Client: A leucine sits exposed on a strand of my target, peptidyl-tRNA hydrolase, beside a helix bearing both greasy and charged side chains. How does my nanobody meet that surface?

Target: MELKQIMIIRKDLKLSRGKLAVQVAHASVTSADKSKFKSEWLNHIQKKAVLKCEDLNELLSLFEKAKREGLPCALIRDAGRTEIPAGTVTCVGIGPAPEKDIDKITGDLKLL

Starting nanobody: QLQLVESGGGLVQAGGSMRLSCAASGTVEDLAVGWHRQAPGKQRELVAKIFYTYAYYDDSVKGRFTISRDNTKNTVYLQMNSLKVEDTAVYYCAAGDINETEWKYWGQGTQVTVSS

Backbone model:
Amino acid sequence: MELKQIMIIRKDLKLSRGKLAVQVAHASVTSADKSKFKSEWLNHIQKKAVLKCEDLNELLSLFEKAKREGLPCALIRDAGRTEIPAGTVTCVGIGPAPEKDIDKITGDLKLL
Amino acid sequence: QLQLVESGGGLVQAGGSMRLSCAASGTVEDLAVGWHRQAPGKQRELVAKIFYTYAYYDDSVKGRFTISRDNTKNTVYLQMNSLKVEDTAVYYCAAGDINETEWKYWGQGTQVTVSS
């Protein structure tokens, strides 16, 4: 069983590289903590990818699909320590979970 | 504690329209807000929810109902058009964290009755 984790960012946000990296890290940790596959995933290569979507509506739609499919997932909001407003939705983490189940949600998205 | 108060329910003829309002005692800008309904003898079901600009609708109401929000009034609306007798229910407003699977805050409900 191949396991992976996906983080999805919004193309329409203007975050610095460092701030974006922190949001992705938040999503990875929070999503992994919700996964029954966490230990197995950690003991292997911890396969991850960061994908991009167009905007907030697409990001939320992907998050809701992941929830409906019962996948471990997390929606990350900025804590207000950036130029963007506090509470801004920045990133979604999905997994770790079986790669085939995650691909049903994210298969059309491009790599960051 | 966040309080939610529904209003706008009542009696309406089939094919008619009605707008429900959910007034919150504080900001709901960062919460998911949903309209649920419970018909007699049935389980409570999610009808629509809104989180920022994202809206979700149950298939039974798509194209007929519209959820919207006015953050300046801490109020969420459900515009119900082309009402059917099967839309008869108590409608509840609820709010919660989008990351959670359950709704934390609930209103008392408002009755919507659609007569044929």
């Amino acid at each position: 069983m191949e396991l992976k984790q996906i983080m999805i960012i919004r193309k329409d946000l203007k975050l610095s590289r460092g701030k974006l990296a922190v949001q992705v890290a938040h999503a990875s940790v929070t999503s992994a903590d919700k996964s029954k596959f966490k230990s197995e995933w950690l003991n292997h290569i911890q396969k991850k990818a960061v994908l991009k979507c167009e905007d907030l509506n697409e990001l939320l739609s992907l998050f809701e699909k992941a929830k409906r499919e019962g996948l471990p997932c997390a929606l990350i909001r900025d804590a207000g320590r950036t130029e963007i407003p506090a509470g801004t939705v920045t990133c979604v983490g999905i997994g770790p979970a079986p790669e085939k189940d995650i691909d049903k949600i994210t298969g059309d998205l491009k790599l960051l | 504690q966040l309080q939610l108060v529904e209003s706008g329910g009542g009696l309406v003829q089939a094919g008619g329209s009605m707008r429900l309002s959910c007034a919150a005692s504080g900001t709901v800008e960062d919460l998911a807000v949903g309209w649920h309904r419970q018909a007699p003898g049935k389980q409570r079901e999610l009808v629509a929810k809104i989180f920022y600009t994202y809206a979700y609708y149950d298939d039974s109401v798509k194209g007929r109902f519209t959820i919207s929000r006015d953050n300046t009034k801490n109020t969420v609306y459900l515009q119900m058009n082309s009402l059917k007798v099967e839309d008869t229910a108590v409608y509840y407003c609820a709010a919660g964290d989008i990351n959670e699977t359950e709704w934390k805050y609930w209103g008392q409900g408002t009755q919507v009755t659609v007569s044929s």

Consultant: The structures and binding outcomes here are all computed, and none has been measured. Numbering sequentially along each chain, that leucine is L75, and the binder's F51, I98 and N99 lie against it. In CDR2, Y52 touches target V89, Y54 rests on the helix, and K49 pairs with target E64. In CDR1, D30 reaches target R77.

Client: Does Y52W push the binder's affinity up or down?

Consultant: Far down, by prediction. The tyrosine touches target V89 and hydrogen-bonds to the backbone of G87. Tryptophan yields no reliable bound structure, so I can only infer that its larger ring fits poorly beside that loop. The start remains the running best.

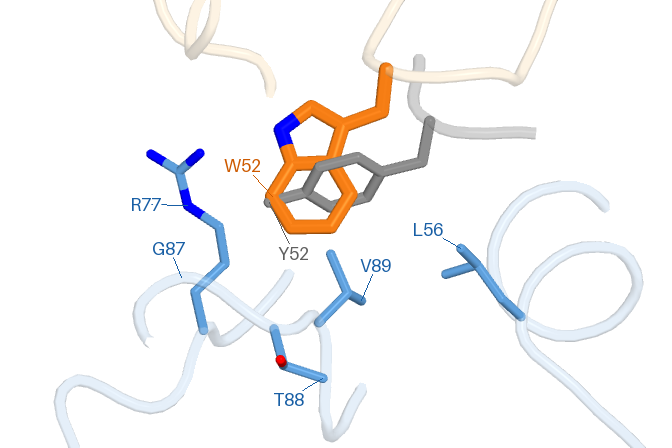
Y52W is shown near target R77, G87 and V89, with the old side chain gray, the new one orange and target residues blue. The close-ups each come from a single predicted structure, whose polar contacts are dashed; the text follows the consensus of the predictions, so the two can differ.

Client: Give a verdict on F51M+I98P: tighter, looser, or the same?

Consultant: Tighter, as modelled. Binder F51 lies against target L60, L75 and V89, whereas methionine meets F63. In CDR3, proline keeps the backbone hydrogen bond to target K67 but gives up isoleucine's contacts with F63 and L75. Proline may steady the loop, though this mutant cannot separate the edits. Both carry forward in the running best.

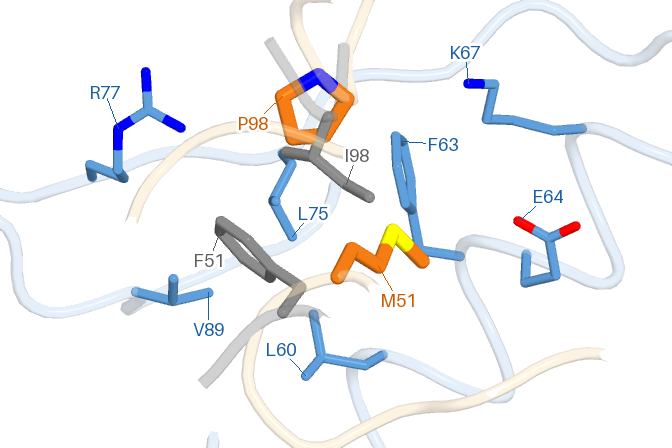
F51M+I98P is shown with target L60, F63, K67, L75 and V89.

Client: Is binding enhanced by Y52Q?

Consultant: No, it is predicted to be greatly diminished. In the running best, Y52 covers target L60 and V89 and hydrogen-bonds to R77. The mutant cannot be placed with confidence. Glutamine can form hydrogen bonds, but probably cannot replace a flat ring against those hydrophobic side chains.

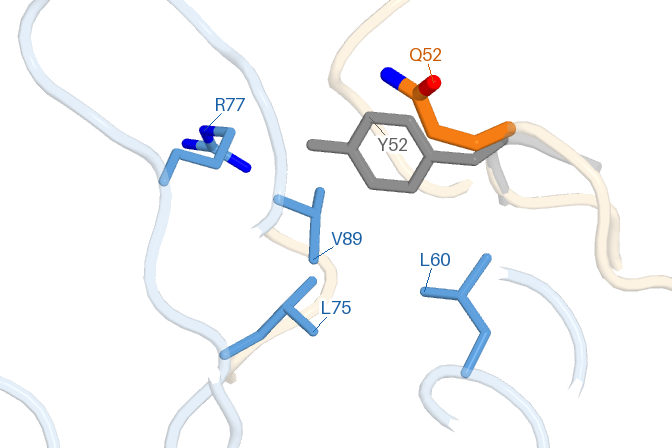
Y52Q is overlaid on the earlier design's pose, near target L60, R77 and V89.

Client: After Y54Q, how well does the nanobody bind?

Consultant: Probably far less well, the predictions say. Binder Y54 lies along target L60, S61 and E64, and with glutamine no dependable complex emerges. That stretch of helix seems to need the broad surface a ring provides.

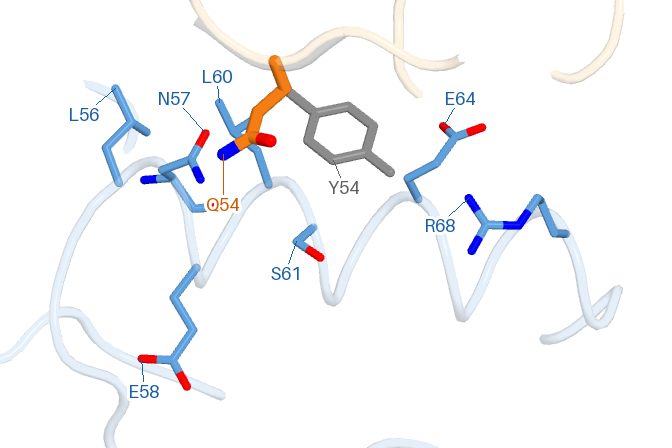
Y54Q is overlaid on the earlier design's pose, beside target L60, S61 and E64.

Client: Which way does Y54T+N99I move affinity?

Consultant: Sharply down, as computed. Besides removing the Y54 ring, it replaces binder N99, which touches target L75, hydrogen-bonds to its backbone and has a backbone hydrogen bond with K34. The mutant has no trustworthy placement, and either edit or both could be responsible.

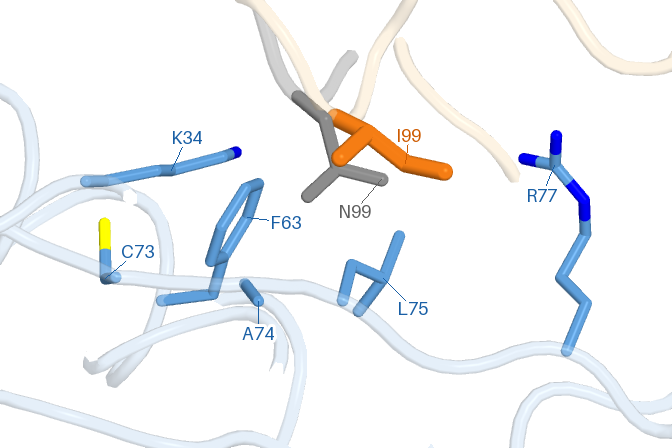
N99I is overlaid on the earlier design's pose, near target K34, A74 and L75.

Client: Is M51L tighter, looser, or the same?

Consultant: Predicted tighter, and it joins the running best. Methionine meets only target F63, while leucine reaches L60, F63 and E64. Elsewhere, binder Y54 gains a hydrogen bond to target R68, and binder P98 settles against L75. The branched, less flexible leucine plausibly fits this face of the helix more snugly.

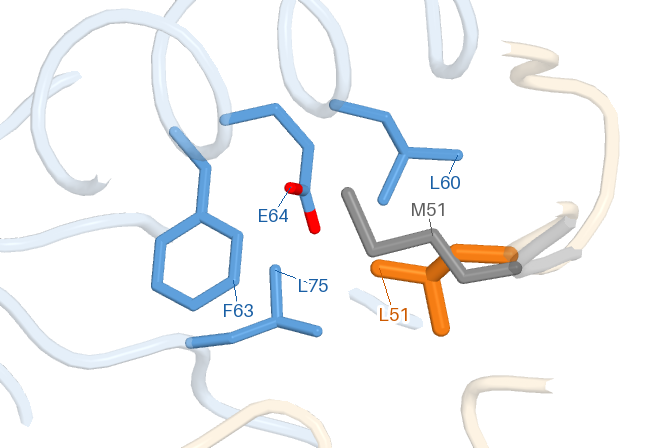
M51L is shown with target L60, F63, E64 and L75.

Client: Does P98I enhance binding?

Consultant: No, modelled binding is diminished. Proline now touches target F63 and L75. Isoleucine keeps L75 and the backbone bond to K67 but misses F63, and binder L51 loses touch with target L60. This isolates position 98: with leucine at 51, proline is preferred, perhaps because it shapes the loop to suit the neighbouring packing.

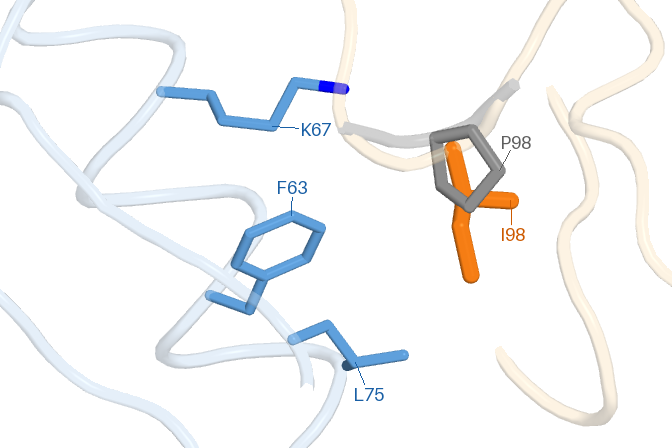
P98I is shown with target F63, K67 and L75.

Client: How well does it bind after L51N?

Consultant: Much less well, by prediction. Leucine's fit against target L60, F63 and E64 gives way to an uncertain complex. Asparagine is similar in size but polar, and burying an amide without partners is costly, which suggests this position needs hydrophobic character.

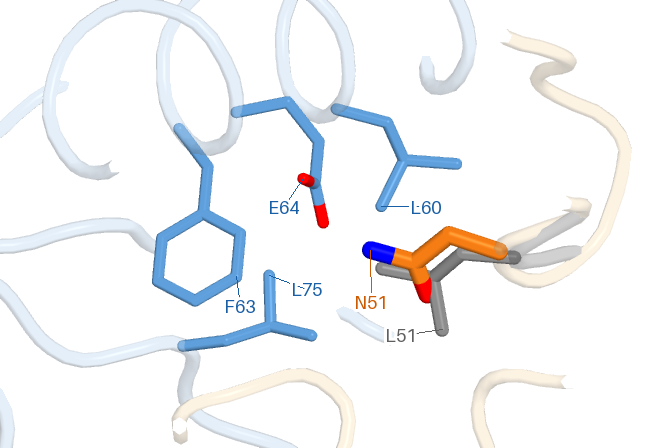
L51N is overlaid on the earlier design's pose, among target L60, F63 and E64.

Client: I'd welcome your opinion on N99D: affinity up or down?

Consultant: A long way down, as computed. Aspartate forms a salt bridge with target K34 and still bonds to the L75 backbone, but loses asparagine's packing against L75 and its backbone bond with K34. Stripping water from a charge beside the strand may cost more than the salt bridge repays.

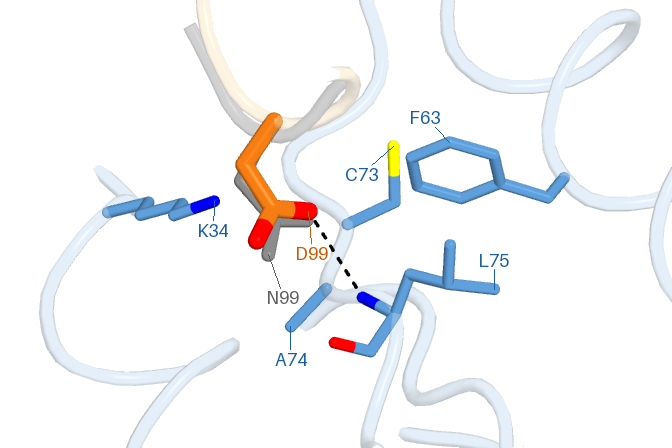
N99D is shown with target K34, A74 and L75.

Client: What is your verdict on Y52F?

Consultant: About the same predicted binding. Phenylalanine keeps target L60 and V89 and rests against R77 instead of hydrogen-bonding to it, while binder D30 gains a salt bridge to that arginine. Given the tryptophan and glutamine results, a ring of this size appears to matter more than the hydroxyl. The running best keeps tyrosine.

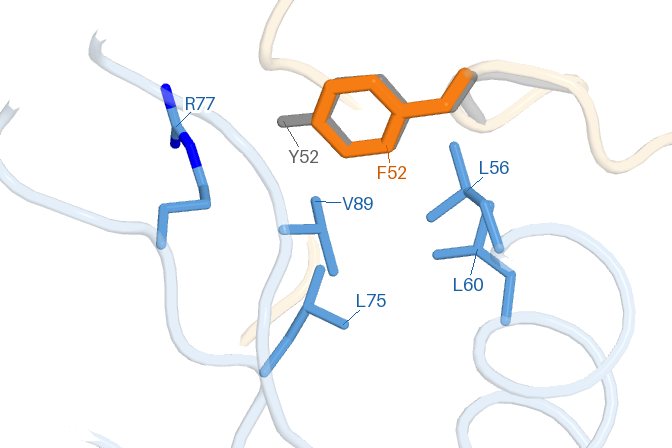
Y52F is shown with target L60, R77 and V89.

Client: Is binding enhanced by A32E?

Consultant: Yes, it is predicted to be enhanced. This CDR1 alanine makes no steady contact, whereas glutamate reaches target K67 and forms a salt bridge. Binder N99 also gains contact with target A74. These gains apparently outweigh the nearby negative charge of target E64 and the loss of hydrogen bonds from binder Y54 to R68 and from binder E100, through backbone, to K67. The edit enters the running best.

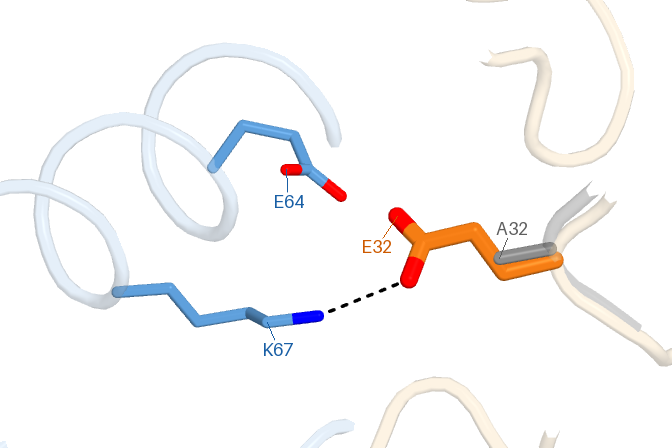
A32E is shown with target E64 and K67.

Client: After K49R, how well does it bind?

Consultant: Probably less well, going by the model. Both side chains form a salt bridge with target E64, but lysine sits near target K67 and arginine near R68. The bulkier charged group may be harder to accommodate there, though the contacts don't settle the cause.

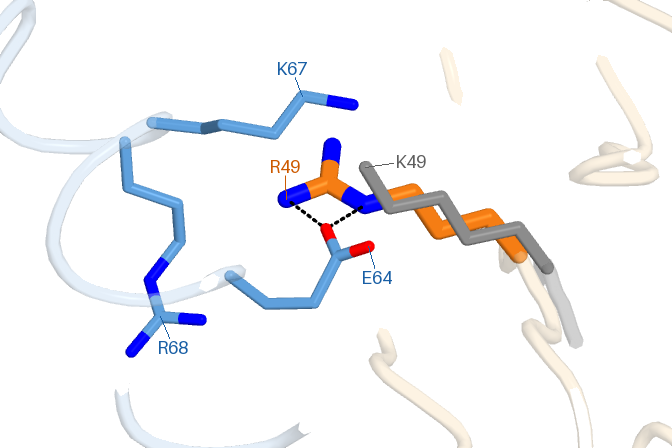
K49R is shown with target E64, K67 and R68.

Client: Does N99Q send affinity up or down?

Consultant: Down, in the prediction. Glutamine preserves the hydrogen bonds with target K34 and L75 and still touches L75, but loses asparagine's contact with A74. The same amide on a longer side chain seems to sit less neatly against the strand.

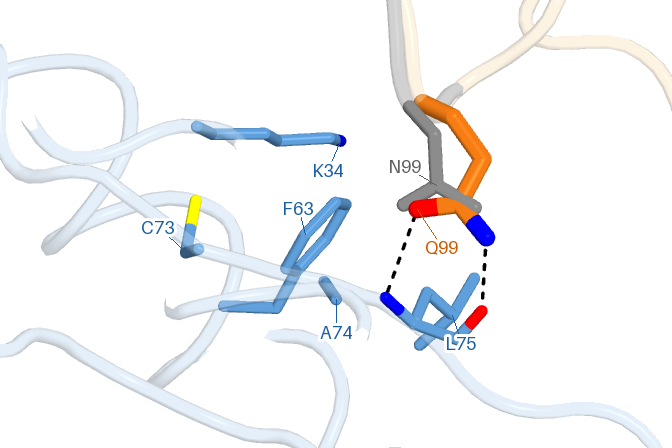
N99Q is shown with target K34, A74 and L75.

Client: Tighter, looser, or the same with E100W?

Consultant: Looser, as modelled. This CDR3 glutamate only grazes target K67, and so does tryptophan, so direct contacts don't explain the result. The large ring finds no new surface to cover.

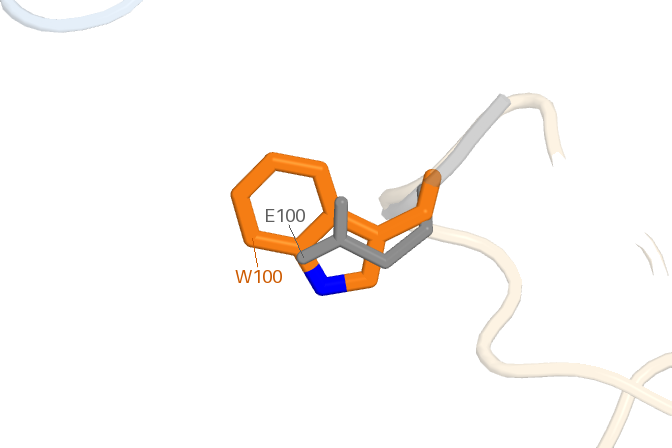
E100W is shown with no target residue close enough to draw.

Client: Does Y56F enhance binding?

Consultant: No, predicted binding is essentially unaltered. Binder Y56, in CDR2, leans on target R68 and hydrogen-bonds to it. Phenylalanine keeps only the packing, so the bond seems to add little, perhaps because water can replace it. Tyrosine stays.

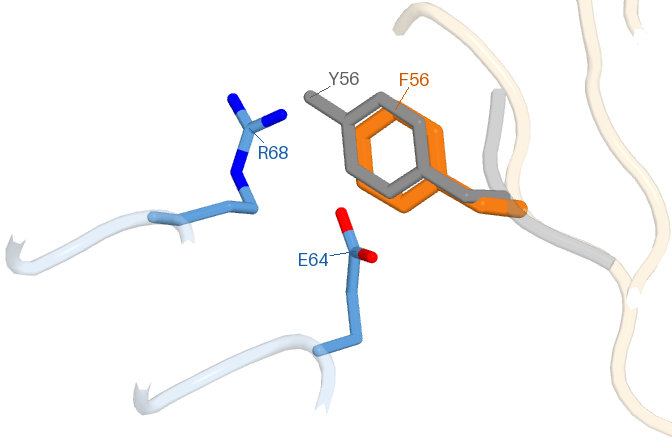
Y56F is shown with target E64 and R68.

Client: How well does the D30E mutant bind?

Consultant: About as well as before, by computation. Aspartate touches target R77, and glutamate adds a salt bridge to it, while binder N99 loses contact with target A74. The changes may cancel, or an exposed ion pair may simply be worth little. The running best keeps D30.

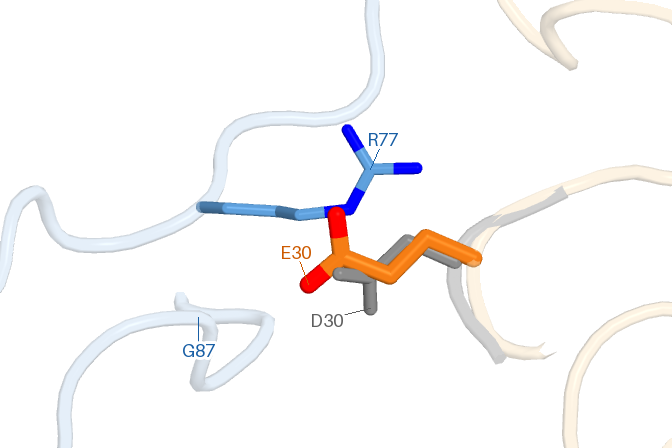
D30E is shown with target R77 and G87.

Client: Where does E32L+E100Q take affinity?

Consultant: Steeply down, by prediction. Leucine at 32 gives up the salt bridge to target K67 and merely brushes E64 and K67. Position 100 hardly reaches K67 before or after. The lost bridge is the likelier cause, but both edits remove negative charge near that lysine and their effects aren't separated.

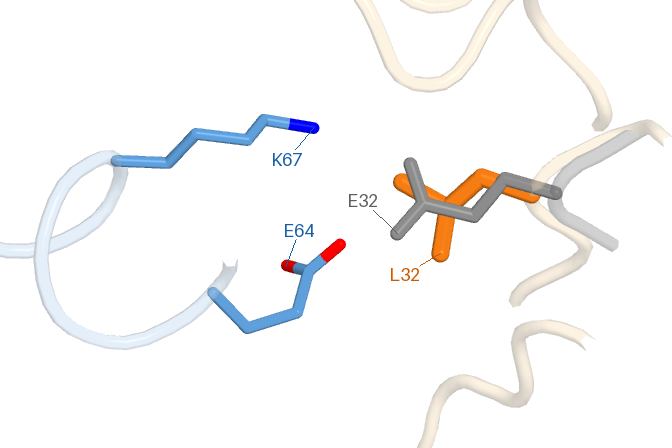
E32L is shown with target E64 and K67.

Client: And your verdict on P98D?

Consultant: Much looser, as computed. Aspartate still touches target L75 and gains a salt bridge with R77, but proline's backbone bond to K67 disappears. Binder Y52 picks up L75, while binder D30 loses R77. I infer that a new ion pair cannot make up for losing proline's constraint and putting charge beside a hydrophobic patch.

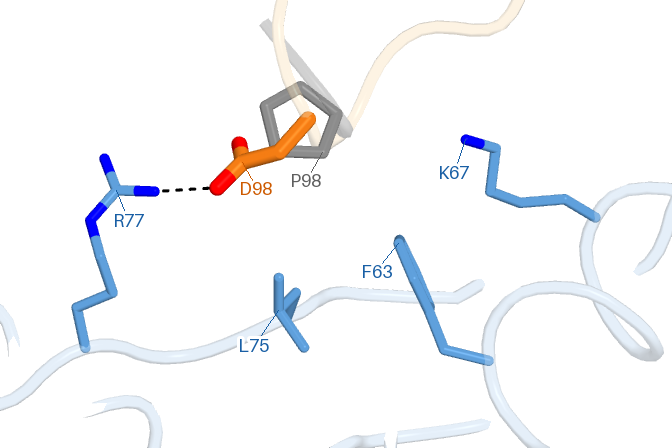
P98D is shown with target F63, K67, L75 and R77.

Client: Which design comes out best overall?

Consultant: The one carrying A32E+F51L+I98P. It is predicted to bind far better than the start, and its interface is modelled with confidence.

Its sequence: QLQLVESGGGLVQAGGSMRLSCAASGTVEDLEVGWHRQAPGKQRELVAKILYTYAYYDDSVKGRFTISRDNTKNTVYLQMNSLKVEDTAVYYCAAGDPNETEWKYWGQGTQVTVSS

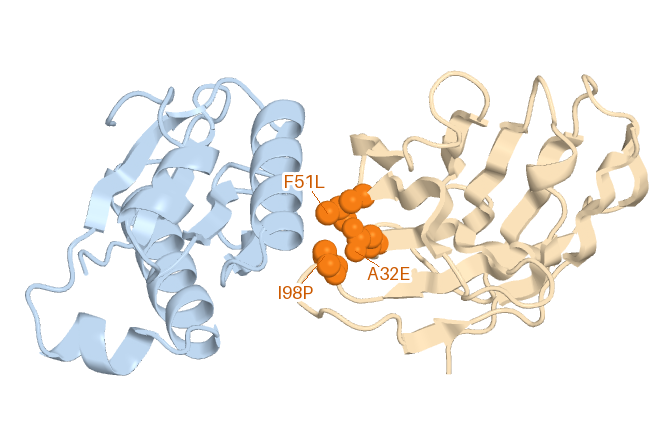
The whole final complex is shown with the target pale blue, the binder pale orange and the side chains that differ from the start as orange spheres.

Client: So what does this target want from a binder?

Consultant: The predictions favor well-fitted hydrophobic cover over target L60, F63, L75 and V89. On the binder, that means leucine at 51, proline at 98, tyrosine or phenylalanine at 52, and tyrosine at 54 along the helix. At 99 they favor asparagine, a short, neutral amide that lies against the strand and bonds to its backbone.

Around that core, they favor complementary charges: binder E32 facing target K67, and binder K49, in preference to arginine, facing target E64. Binder positions 30 and 56 tolerate the conservative edits tried.

They argue against polar amides at 51, 52 or 54, tryptophan at 52 or 100, and a longer amide at 99. Aspartate at 98 or 99 is also best avoided: each makes a salt bridge, yet each is predicted to bind far worse than the neutral residue it replaces.